Binder design against a bacterial 8-oxo-dGTP diphosphatase

Target, 8-oxo-dGTP diphosphatase: MIIITQSVHIKVTCAIIEKEGKVLCAQRSEKMNLPLKWEFPGGKVEGGEDLATCLKREIKEELGVEIDVLKRLPSNFHIYSNLKLELIPFRCSLQTFEIDLLEHAKVLWLPVEKLKDLDWAEADVPIVDYYIQNYK

Starting minibinder: SPEMQEMLDLADYLIIFGGRILRKRDKEPVKQKVRKAIEKANEAGGTAEEAVKFIKEEGVTVEEVLEILQ

Predicted complex (target, then binder):
């Protein structure tokens, strides 16, 4: 009973992976919730792991690659009744364009000026906007 | 009822954000039951009421949903 009224804080990391002036954008598969929306790949922080470790683990699992985690960007929060989701973006780099599509339908490498052309998941829109405004 | 309203709020949240929280590769049985229920709800119209229906059909309680979100 008491647990039902408790606040729940969910932390999700995501990676803005940069290579040669382009940004990796991942399309969710038809079988995922929010099918075919675009997102920065990542996942839920588990068991007290630090954020960079979580992000590297998630990107390896989803795309089969190793990333360098460079800089944390401001979180985007979504509050829903007693639930709070914090989406925590990081700028990252990758040495190769080759990736494995282990979960996503497809990926695109886009220059910054094309990012707004995609149909982003709602949670990612403020992160895309921030990134565009602060890209140099 | 308060319990029903809380399940509706959780279901609505899961419809919107569940794909970032519950992944196919998560092997925990309760997480997979909820993920499956949300997939069925999306096929049936994507409403919180449908999601609650399918979550309950999988035998998952409000407490169990809260637990897997933490």

None of these binders has been made or assayed, so every structure and binding effect is a prediction.

1. The first candidate carries R25L and I38L. In the starting binder, our first working design, loop residue R25 forms salt bridges with target E58, E61, E62 and E103, while I38 in helix 2 grazes target N33. With these edits, the binder is predicted to grip about the same. Neither leucine holds a steady contact, so the R25 bridges seem dispensable. The working design stays.

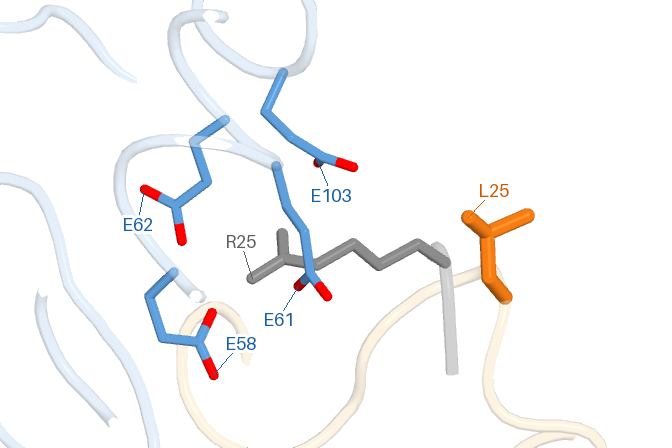
R25L beside target E58, E61, E62 and E103, with the old side chain gray, the new one orange and target residues blue. The close-ups each come from a single predicted structure, whose polar contacts are dashed; the text goes by what most predictions agree on, which may be fewer bonds.

2. Next, I38L is paired with G19P in helix 1, where the glycine only brushes target R28 and N33. I'd call this pair a predicted winner for binding, and it enters the working design. P19 rests against target R28 and M32, and the L38 backbone hydrogen-bonds to target N33. Proline may add useful surface and rigidity, though its effect is not isolated.

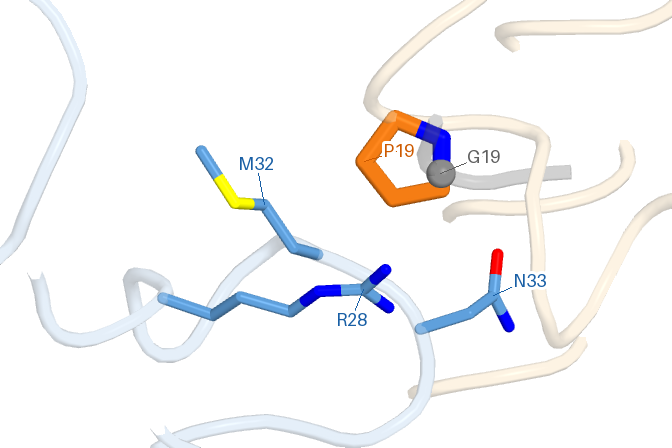
G19P near target R28, M32 and N33.

3. E6D, I15S and I16Q all lie in helix 1. E6 skims target I2 and I4, I15 lies against target N33 and L34, and I16 meets target E122 and R28. Relative to the working design, these edits weaken the modelled association and are dropped. New hydrogen bonds reach target N82, N33, Y80 and E122, but S15 loses target L34. The polar gains may not repay the lost nonpolar contact.

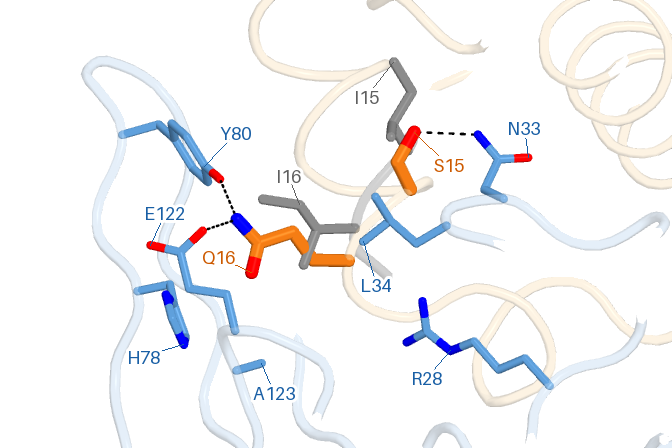
I16Q and I15S among target R28, N33, L34, Y80 and E122.

4. This candidate combines E3L, R23E and E63D. E3 and E63 make little or no contact, whereas loop residue R23 pairs with target E58, E62 and E103. If these edits are made, binding is expected to be poorer, so they are set aside. E23 puts a negative charge beside target E58, E61 and E62, making repulsion the likely cause.

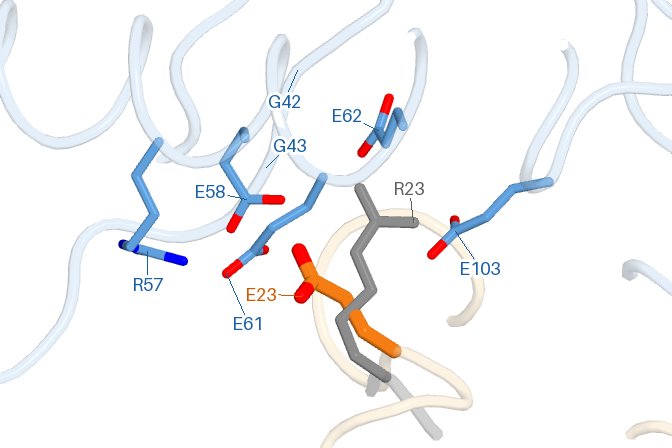
R23E near target E58, E61, E62 and E103.

5. I15Q and L38R replace binder residues that both touch target N33, with I15 also reaching target L34. In silico, they should lower affinity, and neither is kept. R38 gains a salt bridge to target E30, but Q15 has no steady partner and binder N42 loses its hydrogen bonds to the target backbone. The fit along this loop probably matters more than an added charge pair.

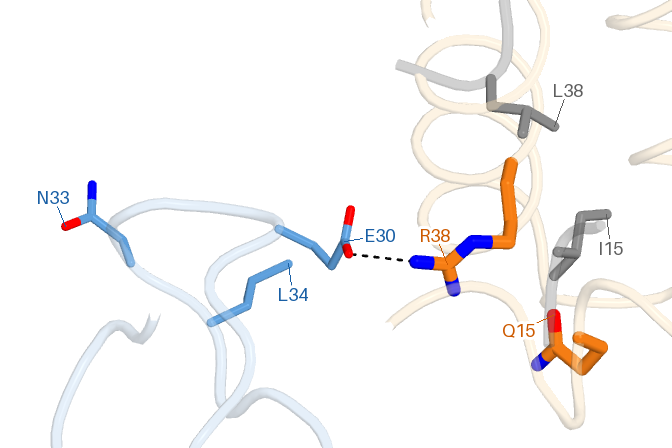
I15Q and L38R with target E30, N33 and L34.

6. Now take L10I and N42D. L10 touches target L83, while N42 in helix 2 hydrogen-bonds to the backbone of target E30 and M32. The calculation suggests poorer binding, so the working design stands. Binder I10 still meets target L83, but D42 merely leans on target M32. A plausible reason is that aspartate cannot donate hydrogen bonds as asparagine does.

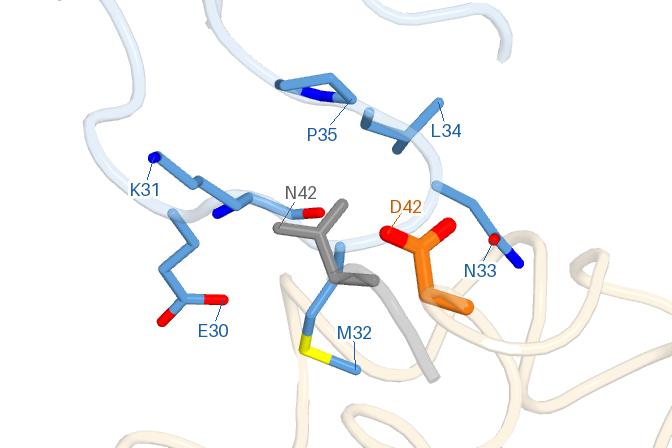
N42D beside the target loop from E30 to P35.

7. The edits here are Y13E and E63Q. Y13 in helix 1 lies across target I10, Y80, L83 and L85, while E63 in helix 4 has no steady partner. With both, the predicted grip is about the same, and neither is adopted. E13 keeps contact with target Y80 and L83 and hydrogen-bonds to target H78, so the aromatic ring appears replaceable.

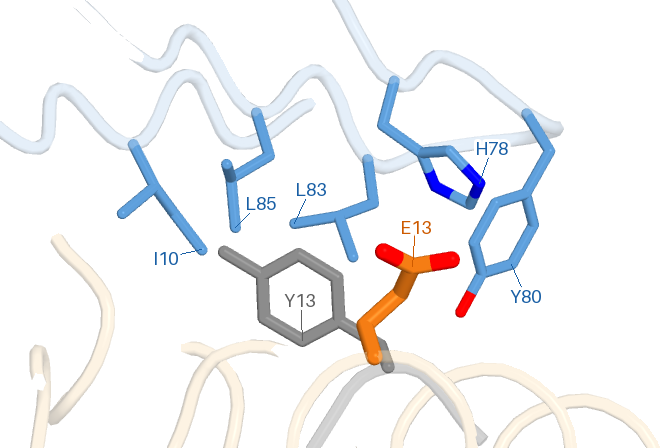
Y13E among target I10, H78, Y80, L83 and L85.

8. Consider F17Y, L38F and I68V. F17 nestles among target H78, L85 and A123, the L38 backbone bonds to target N33, and I68 grazes target K44. I'd call the set a loser for predicted binding, and it is discarded. Y17 and V68 keep the same neighbors. F38 presses on target N33, which binder I15 and N42 no longer lie against, so the larger ring may crowd this loop.

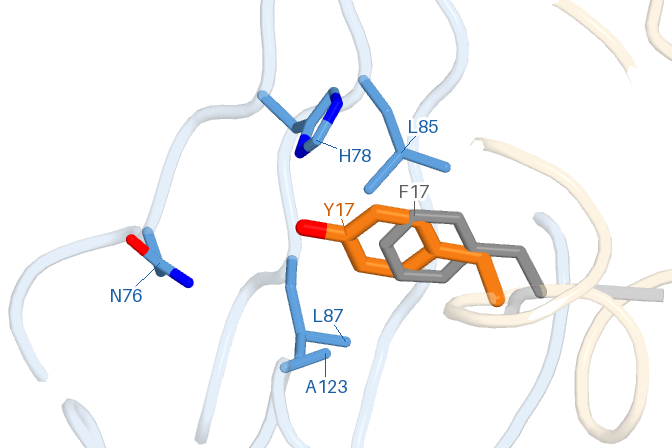
F17Y among target H78, L85, L87 and A123.

9. This candidate carries I15E, I16V and R20Q. The isoleucines touch target R28, N33, L34 and E122. R20, late in helix 1, meets target V12 and forms salt bridges with target E39 and D124. Relative to the working design, the computed association is far weaker, and the edits are rejected. No reliable bound arrangement emerges, so there are no new contacts to read. Removing arginine's charge from between acidic partners is a reasonable suspect, but the other edits may contribute.

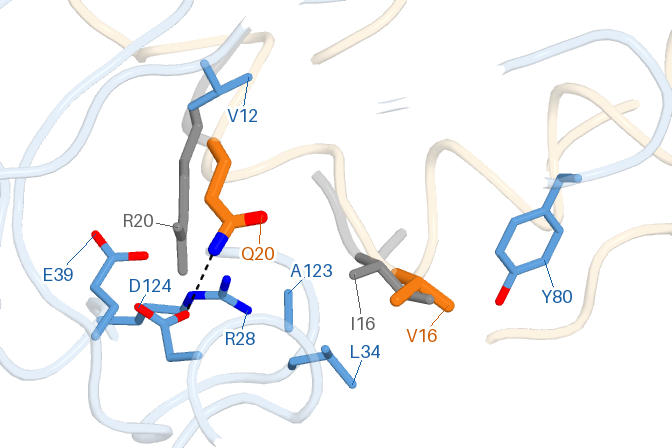
R20Q and I16V with target V12, R28, E39 and D124.

10. D9F changes a helix 1 residue that skims target Y80 and S81, and R25T changes one now paired with target E46, E58 and E61. If both are made, predicted binding is comparable, and the working design is unchanged. F9 settles against target Y80, while T25 only brushes target E61. As in candidate 1, the R25 bridges seem to add little, although opposing effects could cancel.

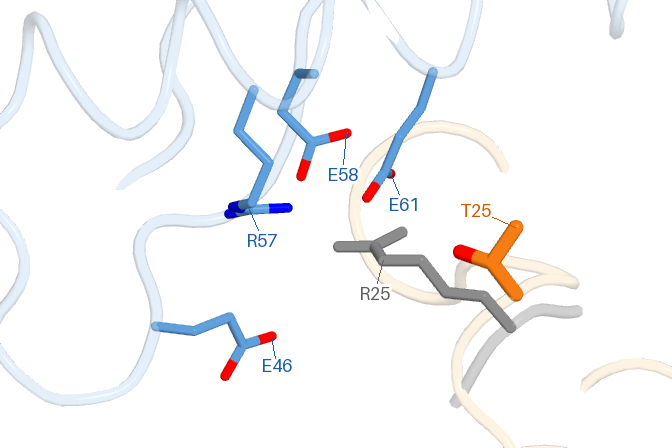
R25T near target E46, R57, E58 and E61.

11. E6L, L10M and D12Q sit along helix 1. E6 hardly reaches target I2 and I4, L10 touches target L83, and D12 touches target Y80. In silico, the edits should raise affinity, and all join the working design. L6 now fits against target I4 and L83, while M10 and Q12 keep their predecessors' partners. Better coverage of this nonpolar patch may explain the gain.

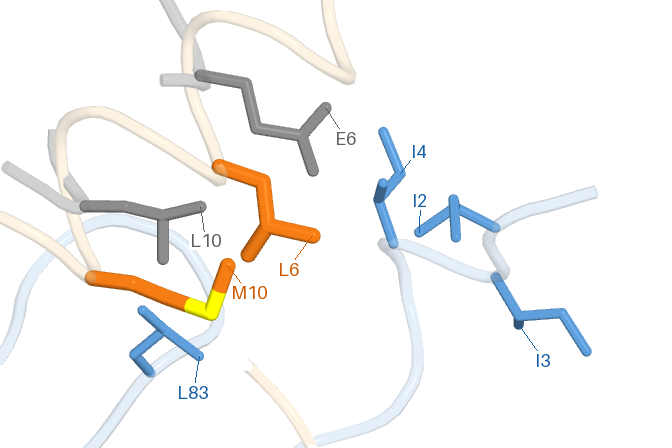
E6L and L10M with target I2, I3, I4 and L83.

12. M10V and Q12A revisit the binder residues lying against target L83 and Y80, respectively. Modelling suggests poorer binding, so M10 and Q12 remain. V10 still reaches target L83, but binder L6 loses that contact and A12 has no steady partner. Shorter side chains may cover the patch less well, and beta-branched residues, here as in candidate 6, tend to suit helices poorly.

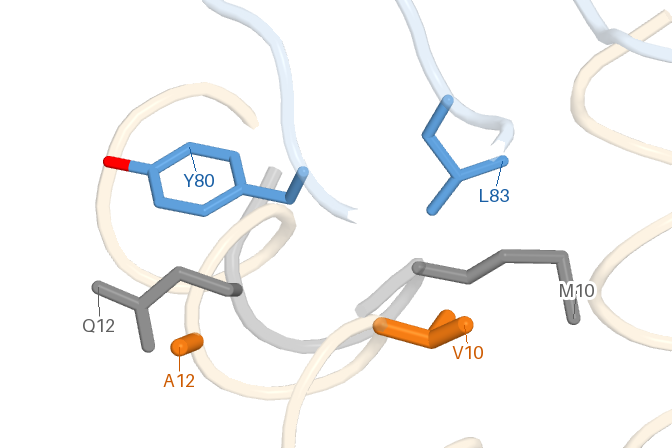
M10V and Q12A beside target Y80 and L83.

13. Next come I16D and K24P. The I16 backbone hydrogen-bonds to target R28, and loop residue K24 hydrogen-bonds to target L102 and E103. With these edits, the binder is expected to grip worse, and the pair is dropped. D16 keeps its backbone bond, while P24 touches target E103 without hydrogen bonding. Proline lacks both a backbone NH and lysine's amine, which could account for the loss.

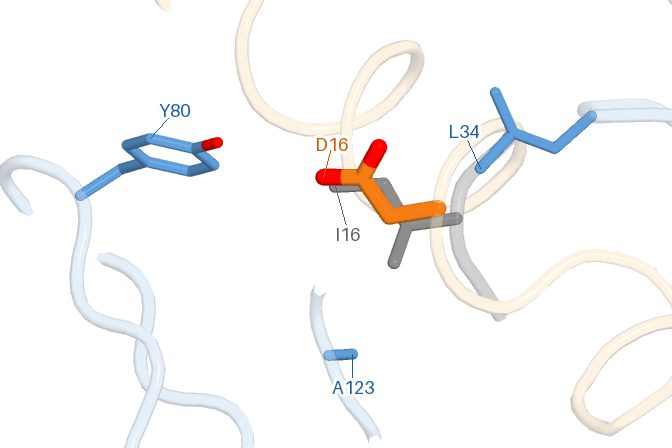
I16D near target L34, Y80 and A123.

14. I16D is now paired with Y13I. In the working design, I16 bonds to target R28, and Y13 spans target I10, H78, Y80, L83 and L85. I'd call this combination a winner for computed binding, and it becomes the working design. I13 touches only target Y80 and L83, and D16 retains the backbone bond, so the contacts do not readily explain the gain. The result does point to K24P as the likelier liability in candidate 13.

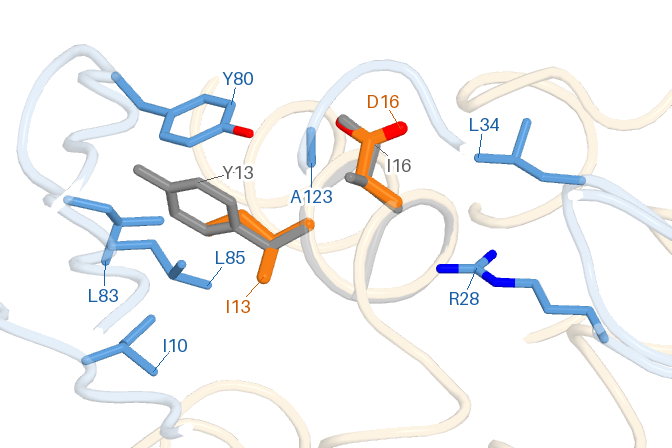
Y13I and I16D among target I10, R28, Y80, L83 and L85.

15. This candidate combines D9A and R23K. D9 touches target Y80 and bonds to the backbone of target S81. R23 bridges to target E58 and E62 and bonds to the backbone of target G42. Relative to the working design, the edits strengthen the predicted association and are carried forward. K23 preserves arginine's contacts, A9 stays against target Y80, and binder D16 and F17 now meet that ring too. Alanine may favor the helix and a closer fit, but neither edit is tried alone.

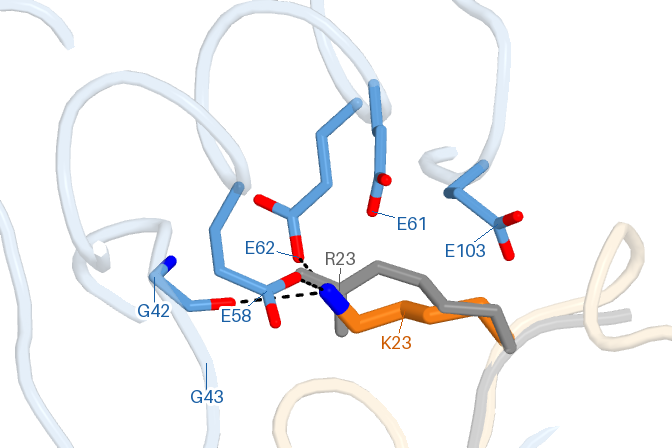
R23K near target G42, E58, E62 and E103.

16. Take K24N and L69W. K24 lies against target E103 and bonds to it through the backbone, while L69 in helix 4 touches target I10. If these edits are made, binding is predicted to be far poorer, so neither is kept. N24 still bonds to target E103 and W69 still meets target I10, though binder K23 loses target E103. These small shifts do not explain so large a drop. Lost positive charge or tryptophan's bulk might.

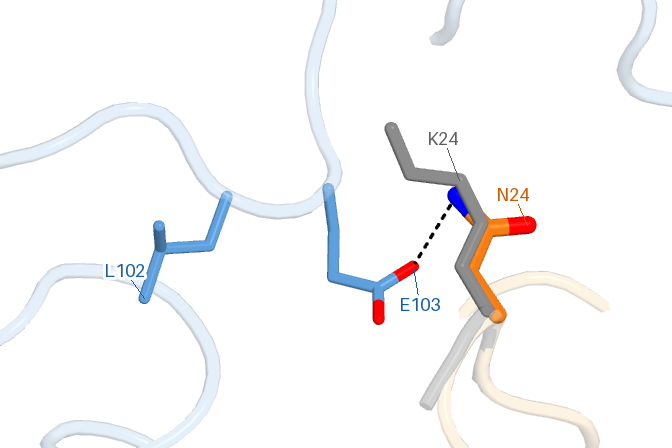
K24N beside target L102 and E103.

The best design overall is candidate 15, predicted to bind far better than the start, with a confidently modelled interface. It carries E6L, D9A, L10M, D12Q, Y13I, I16D, G19P, R23K and I38L.

Final binder: SPEMQLMLAMAQILIDFGPRILKKRDKEPVKQKVRKALEKANEAGGTAEEAVKFIKEEGVTVEEVLEILQ

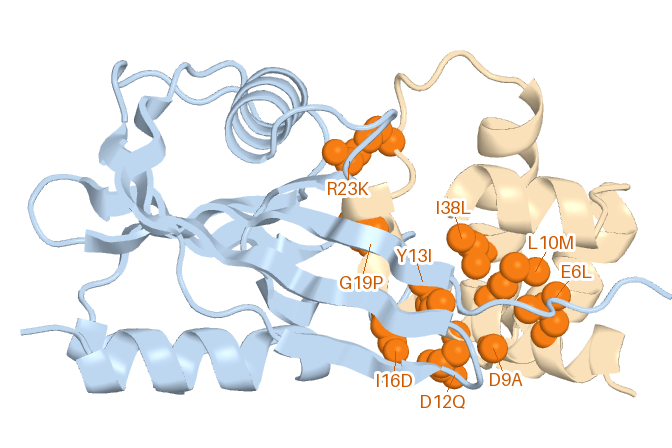
The final complex, with the target pale blue, the binder pale orange and side chains that differ from the start as orange spheres.

What does this target want from a binder? Because the edits come in groups, each preference is an inference. The predictions favor positive charge where helix 1 ends and the loop begins: R20 for target E39 and D124, lysine or arginine at 23 for target E58 and E62, and K24 beside target E103. Binder position 25 is more tolerant.

Along helix 1, they favor mostly nonpolar side chains against target I4, Y80, L83 and L85, supplied by binder L6, A9, I13 and F17. Binder Q12 and D16 add polar contacts around target Y80, and position 13 need not be aromatic. The target stretch from R28 to P35 is best served by binder I15, P19, L38 and the hydrogen-bond donor N42.

The predictions disfavor binders with an acid at 23 or 42, a polar residue at 15, beta-branching at 10, or larger side chains at 38 or 69, and those that give up R20 or K24.